# Fitting a minibinder to a STAS/SEC14 domain

How do you grip a surface that is partly greasy and partly charged? This site on the STAS/SEC14 domain-containing protein from Lutibacter mixes nonpolar side chains with hydroxyls and charged groups. Burying the nonpolar ones is generally favorable, but taking water away from the others has a cost.

The target sequence: MSGLISRYKILKEHNLVIEYHSGILEFESFIKFVKKKISDPKFYLGLNHLIDFKDVTFNTTKNDITKSVGFFAKELLTKGERRNIAVLTSTPKQVVSATLYKIKQQESNSLVTIEIFSTSKRALEWLNIKSISIDNIIEIKESLKN

The starting design, an 80-residue minibinder: MPFKDLSPEEQRARLVELAKRTARKYVRNRIAGAEDKYPGASEATKERARQENEEFAEELTKEMIKGFDKTKEEFKGPMK

In silico complex, binder last:
């Protein structure tokens, strides 16, 4: 069930998670990644996210947006602190998938605000992480691509 | 009036408007990001970037309409 490679780093001191993904994203592979992330001792429901999907192919015939949102809505989206998720995209299909998820998760009284960007600079400006430079965050994100 | 109670034609019109708004917002940010990446770019480079962004906006609008059509019955509230 795998065509997805996912890597992440939690910068707890900056209230930030950086994620990089590549390959084919489907419901089961993404859920597996999220379960790994939320089990990390540094994780908590207040972390802002920079999520790089620019190298991801969304498989919409196997990726039920309602199913994905429903699976995490009661456990993650409505709990903890308000937080921002910036999603990096490069293709129209990526933008569509991210936008549909954004819209659907808003129906659940979510504490998460999602915005979609094409560049790391604009995404990080929106996230407004004051305690670390944009260039350092980009360097860390690039290091996840190994 | 809730989205589900609209006629098929009205539902499509609302989806088209949502797609246009989303595409405009995304492209505005994409243009701003490109200008930051290439300060001092030539006028030819800037014009090529503008043309590429216009083509991207058109493709994005088409893909958004397709995507919303495939999942419209899964939305339970007003679409914004």
């Amino acid at each position: 069930m795998s065509g997805l490679i996912s890597r992440y780093k939690i910068l707890k001191e900056h209230n930030l998670v950086i994620e990089y993904h590549s390959g084919i994203l489907e419901f089961e592979s993404f859920i597996k990644f999220v379960k790994k992330k939320i089990s990390d001792p540094k994780f908590y429901l207040g972390l802002n996210h920079l999520i790089d999907f620019k190298d991801v192919t969304f498989n919409t015939t196997k990726n039920d947006i309602t199913k994905s949102v429903g699976f995490f809505a009661k456990e993650l989206l409505t709990k903890g602190e308000r937080r921002n998720i910036a999603v990096l995209t490069s293709t129209p299909k990526q933008v569509v998938s991210a936008t549909l998820y954004k819209i659907k998760q808003q129906e659940s009284n979510s504490l998460v605000t999602i915005e979609i960007f094409s560049t790391s600079k604009r995404a990080l400006e929106w996230l407004n992480i004051k305690s670390i430079s944009i260039d350092n965050i980009i360097e860390i994100k690039e290091s996840l691509k190994n | 009036m809730p989205f589900k109670d609209l006629s098929p034609e009205e539902q499509r019109a609302r989806l088209v408007e949502l797609a246009k708004r989303t595409a405009r917002k995304y492209v505005r940010n994409r243009i701003a990001g490109a200008e930051d990446k290439y300060p001092g770019a030539s006028e030819a480079t800037k014009e090529r970037a503008r043309q590429e962004n216009e083509e991207f906006a058109e493709e994005l609008t088409k893909e958004m309409i397709k995507g919303f059509d495939k999942t419209k019955e899964e939305f339970k509230g007003p679409m914004k």

All structures here are predicted, and the binding outcomes are computed from them rather than measured. Each round mutates the template, meaning the best design so far, and is compared with it.

## Round 1: T22D

How does T22D alter the interaction? It enhances it, the prediction says. In the binder's first helix, T22 only grazes the target's T99, whereas D22 forms a salt bridge with the target's K102. That charge pairing probably explains the gain, and D22 joins the template.

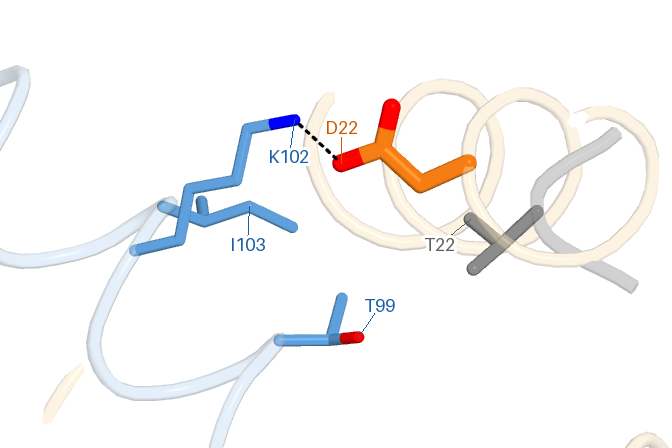
T22D near target T99, K102 and I103, with the old side chain gray, the new one orange and target residues blue. Here and below, any dashes link polar atoms that lie close in one sampled model; only those that persist from model to model count as bonds in the text.

## Round 2: E59R

How is predicted binding affected by E59R? Negatively. In the binder's second helix, E59 rests against target P92, which arginine hardly reaches. Binder E74 also loses contact with target T66. Looser packing may be the cause, and E59 stays.

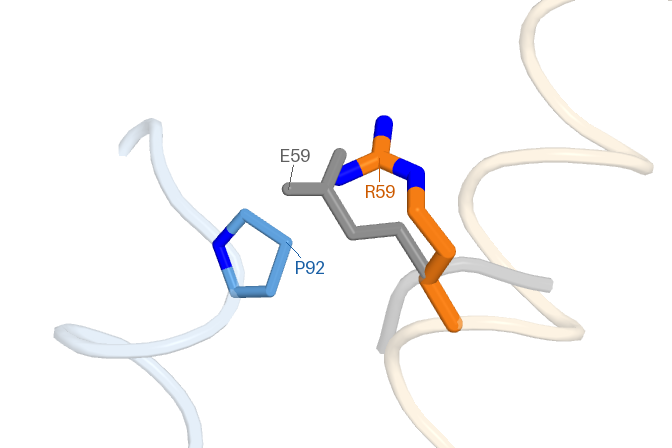
E59R beside target P92.

## Round 3: L18I

True or false: L18I boosts affinity? False; predicted affinity goes down. In the first helix, leucine only brushes target I103, while isoleucine packs against it, as binder F68 now does too. Binder E74 loses target T66, but the contacts offer no clear explanation. The template keeps L18.

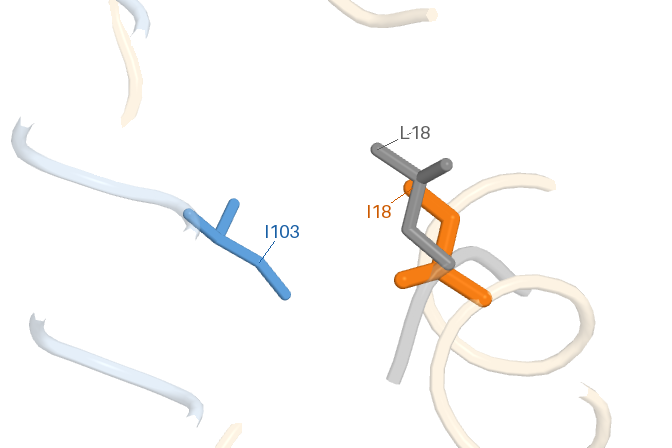
L18I beside target I103.

## Round 4: D36E

Does D36E affect binding? It seems to: modelled binding weakens sharply. In the template's first helix, D36 forms salt bridges with target K121 and R122. Glutamate keeps the charge but adds a carbon, so its reach may be the problem. The variant has no reliable placement to inspect, and D36 stays.

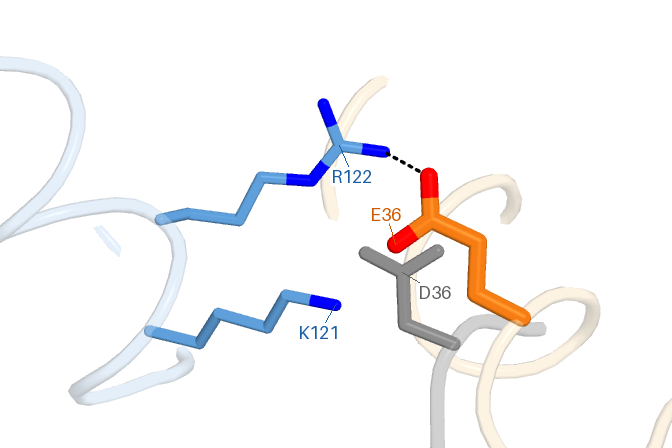
D36E with target K121 and R122.

## Round 5: F56Y

Is the F56Y variant a weaker or stronger partner? Much weaker, by prediction. F56, in the binder's second helix, lies against target T91 and P92, and with tyrosine no convincing complex emerges. Perhaps the added hydroxyl lacks room or a hydrogen-bond partner. F56 is kept.

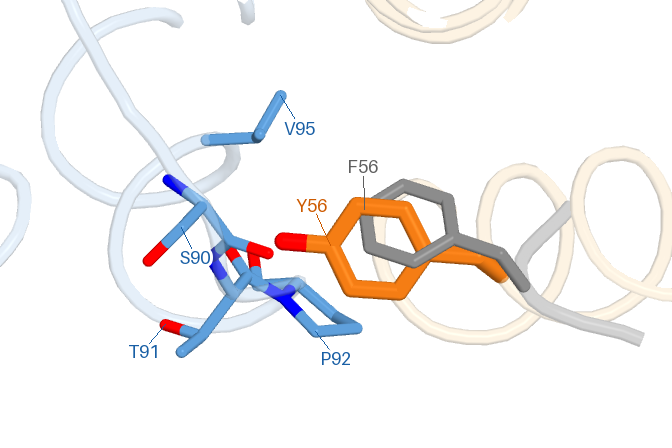
F56Y laid onto the earlier design's pose, with target S90, T91, P92 and V95.

## Round 6: G33D and K66E

If only improvements make the cut, does G33D with K66E qualify? It does; computed binding goes up. Binder G33, in the first helix, scarcely meets target T119 and R122. Aspartate packs against both, hydrogen bonding to the threonine and forming a salt bridge with the arginine, which binder D36 gives up.

Position 66, in the binder's second helix, has no lasting target contact before or after. D33 looks the likelier contributor, though this round cannot separate the mutations. Both enter the template.

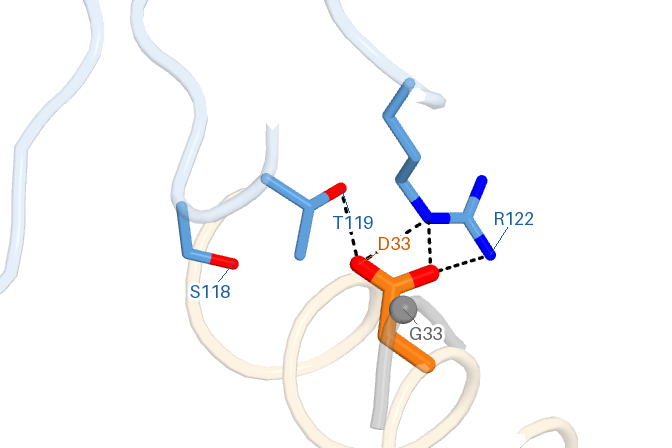
G33D with target S118, T119 and R122.

## Round 7: Y26S and D33E

What do Y26S and D33E do to the interaction? They greatly diminish it in the prediction, leaving no trustworthy pose. Y26, in the binder's first helix, hydrogen bonds to target T89, including its backbone, and nestles against target V95, I116, F117 and S118. Serine is probably too small to fill that space, while glutamate may disturb D33's fit against target T119 and R122. Either could be responsible, and neither is kept.

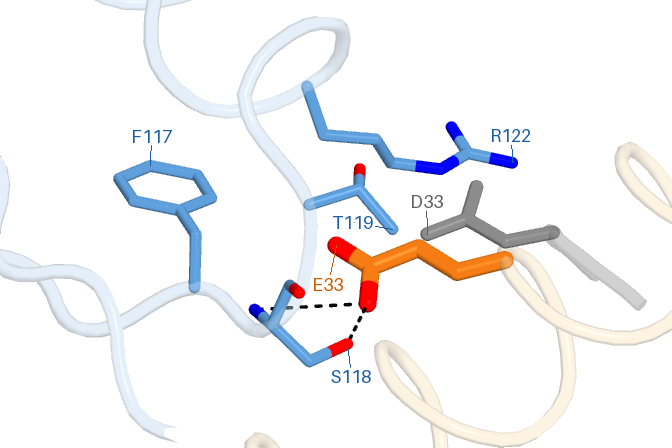
D33E with target F117, S118, T119 and R122.

## Round 8: E73Q

How does binding respond to E73Q? Negatively, as modelled. Binder loop residue E73 has no regular partner on the target, and glutamine only skims target K62. Binder L15 loses its packing against target I103, but the cause of the decline is unclear. E73 remains.

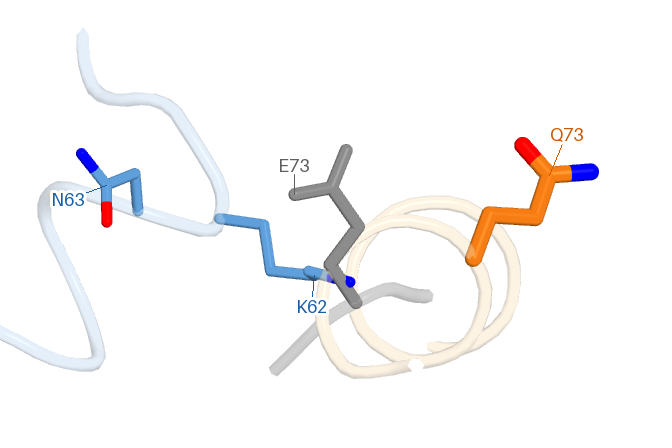
E73Q near target K62 and N63.

## Round 9: D33S

True or false: D33S raises affinity? False; expected affinity falls. Serine just brushes target S118, T119 and R122, giving up aspartate's hydrogen bond and salt bridge. Binder D36 regains its bridge to target R122, apparently without making up the loss. This single mutation supports a role for D33 itself, which stays.

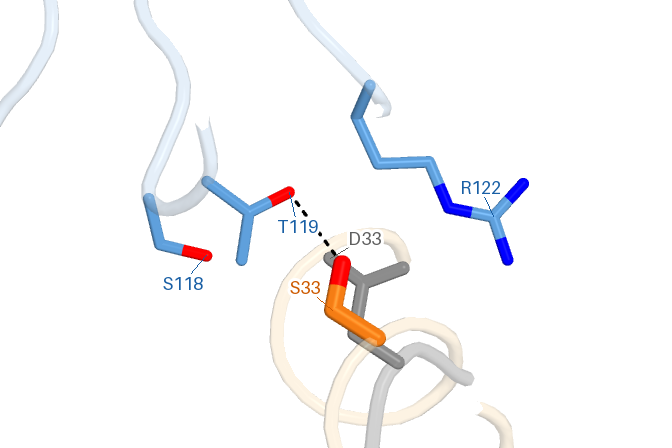
D33S with target S118, T119 and R122.

## Round 10: T61S

Does T61S make a difference? It seems to: predicted binding improves. Neither threonine nor serine at this second-helix position holds a contact with the target, so the contacts do not explain why dropping a methyl group helps. S61 is carried forward.

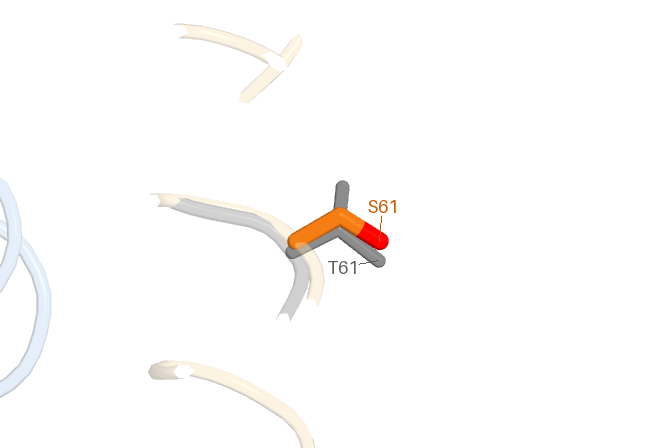
T61S, with no target residue close enough to draw.

## Round 11: L60I

Does L60I make a weaker or stronger partner? Weaker, the prediction suggests. Both side chains pack against target P92 and V95 from the second helix. Nearby, binder E63 trades target P92 for V96 and loses a salt bridge to target K93. Isoleucine branches closer to the backbone, which may unsettle the local fit. L60 stays.

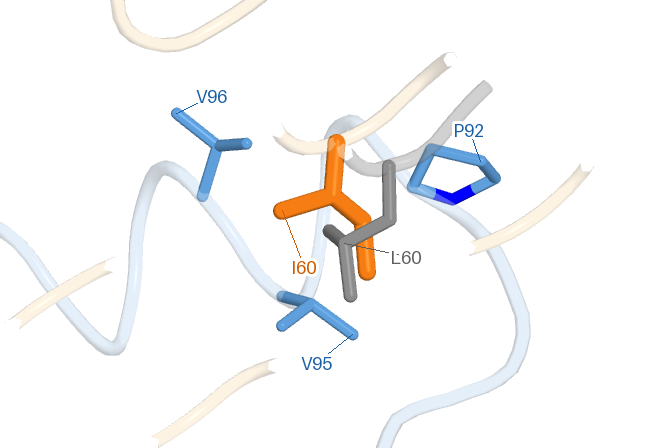
L60I with target P92, V95 and V96.

## Round 12: E63P

On a budget reserved for better binders, does E63P qualify? It doesn't; computed binding drops steeply. Binder E63 lies against target P92 and K93 and pairs with the lysine's charge. Proline removes the acid and probably distorts the second helix, since it lacks a backbone hydrogen-bond donor. The variant cannot be placed with confidence and is dropped.

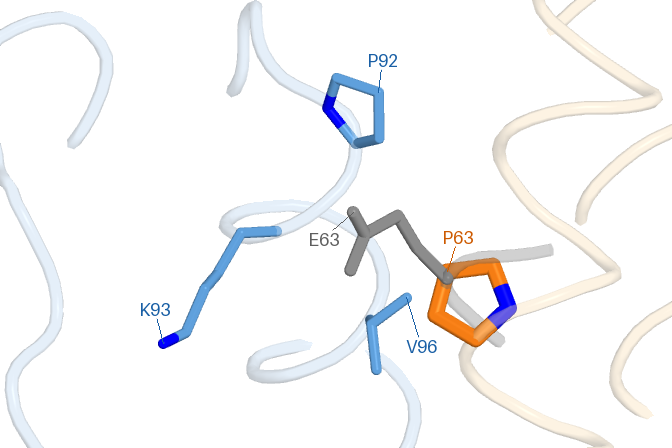
E63P with target P92, K93 and V96.

## Round 13: D22W

How does D22W change the interaction? The modelled interaction is greatly diminished. Tryptophan cannot replace the salt bridge to target K102, and no dependable pose emerges. The original threonine lacks that bridge too, yet still gives a complex, so bulk is probably an added problem. D22 remains.

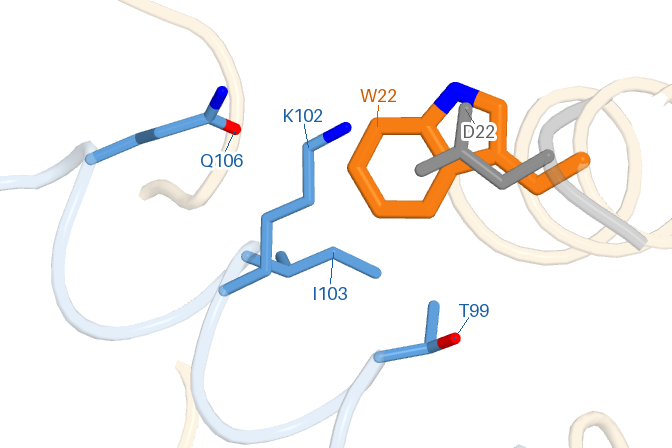
D22W with target T99, K102, I103 and Q106.

## Round 14: L18K and E63V

How is binding affected by L18K with E63V? Negatively, according to the prediction. Binder L18 lightly touches target I103 and Q106, whereas lysine puts a positive charge near target K102. At binder position 63, valine packs against target K93 and V96 but forfeits the salt bridge. Repulsion, lost attraction or both could be at work, and the template is unchanged.

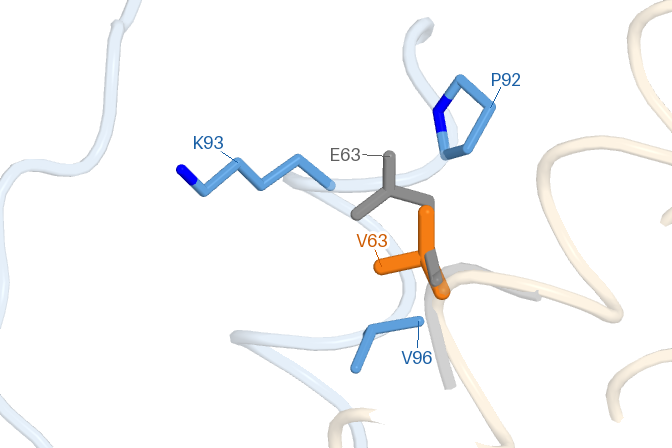
E63V with target P92, K93 and V96.

## Round 15: P39A

True or false: P39A increases affinity? True; predicted affinity goes up. This binder loop position makes no persistent target contact with either residue, and binder E63 even loses its packing against target P92. Alanine might let the loop relax, but the contacts give no explanation. A39 joins the template.

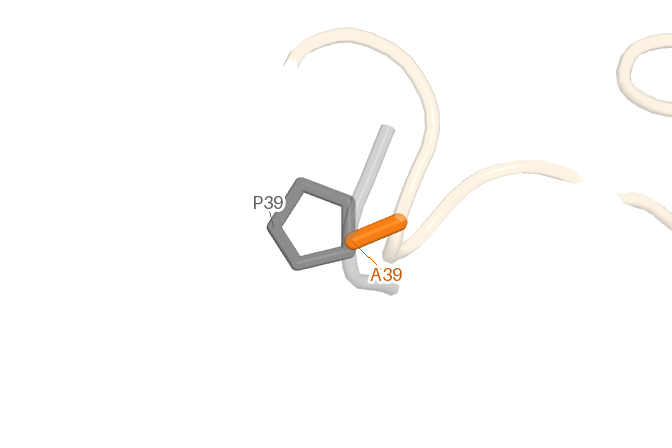
P39A, with no target residue near enough to show.

## Round 16: T45V

Does T45V influence binding? It doesn't appear to; the prediction is about the same. Valine swaps a hydroxyl for a methyl at a second-helix position where neither residue steadily engages the target, which may be why it matters little. The template keeps T45.

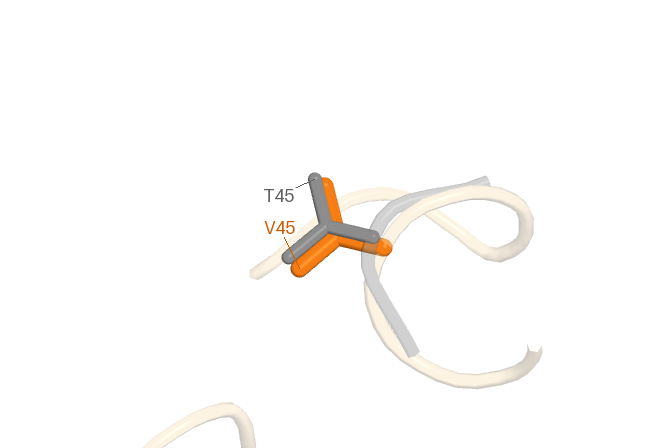
T45V, with no target residue within drawing range.

## Round 17: K70F

Is the K70F variant a weaker or stronger partner? Stronger, as computed. Binder loop residue K70 grazes target K62, while phenylalanine finds no consistent contact. Elsewhere, binder F3 and L18 gain packing against target E107 and I103 respectively, although other contacts go, including binder E63's salt bridge to target K93. The benefit may come from removing a like charge or from a shifted fit. F70 is kept.

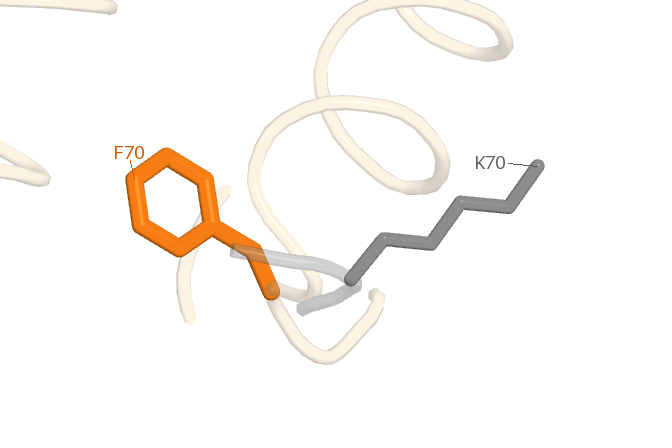
K70F, with the old binder laid onto the new pose and no target residue close enough to draw.

## The resulting design

The best design carries T22D, G33D, P39A, T61S, K66E and K70F, and is predicted to bind far better than the start, with a confidently modelled interface.

Its sequence: MPFKDLSPEEQRARLVELAKRDARKYVRNRIADAEDKYAGASEATKERARQENEEFAEELSKEMIEGFDFTKEEFKGPMK

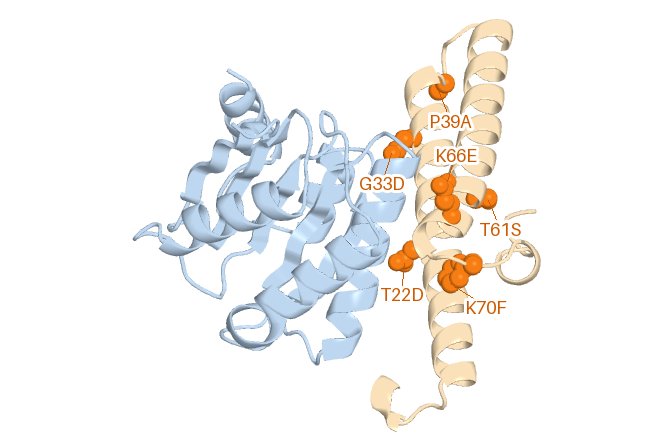
The whole final complex, with the target pale blue, the binder pale orange and side chains that differ from the start as orange spheres.

## What this target wants from a binder

The predictions favor short acidic side chains on the first helix: binder D22 facing target K102, and binder D33 facing target R122. Between them, binder K25 pairs with target E115, and binder Y26 supplies a large aromatic ring and hydrogen bonding to target T89, though neither is tested alone.

The modelled nonpolar contact comes from binder F56, L60, M64 and F68, which cover target P92, V95, V96, L100 and I103, helped by binder L18. Binder glutamates E59 and E63 pack around target P92 and K93. The predictions also favor A39, S61 and F70 in the binder, apparently for indirect reasons.

They disfavor great bulk at binder position 22, serine at 33, arginine at 59, proline at 63 and glutamine at 73. They also argue against assuming that similar residues are interchangeable: L18I and L60I lower predicted binding, and D36E and F56Y lower it sharply.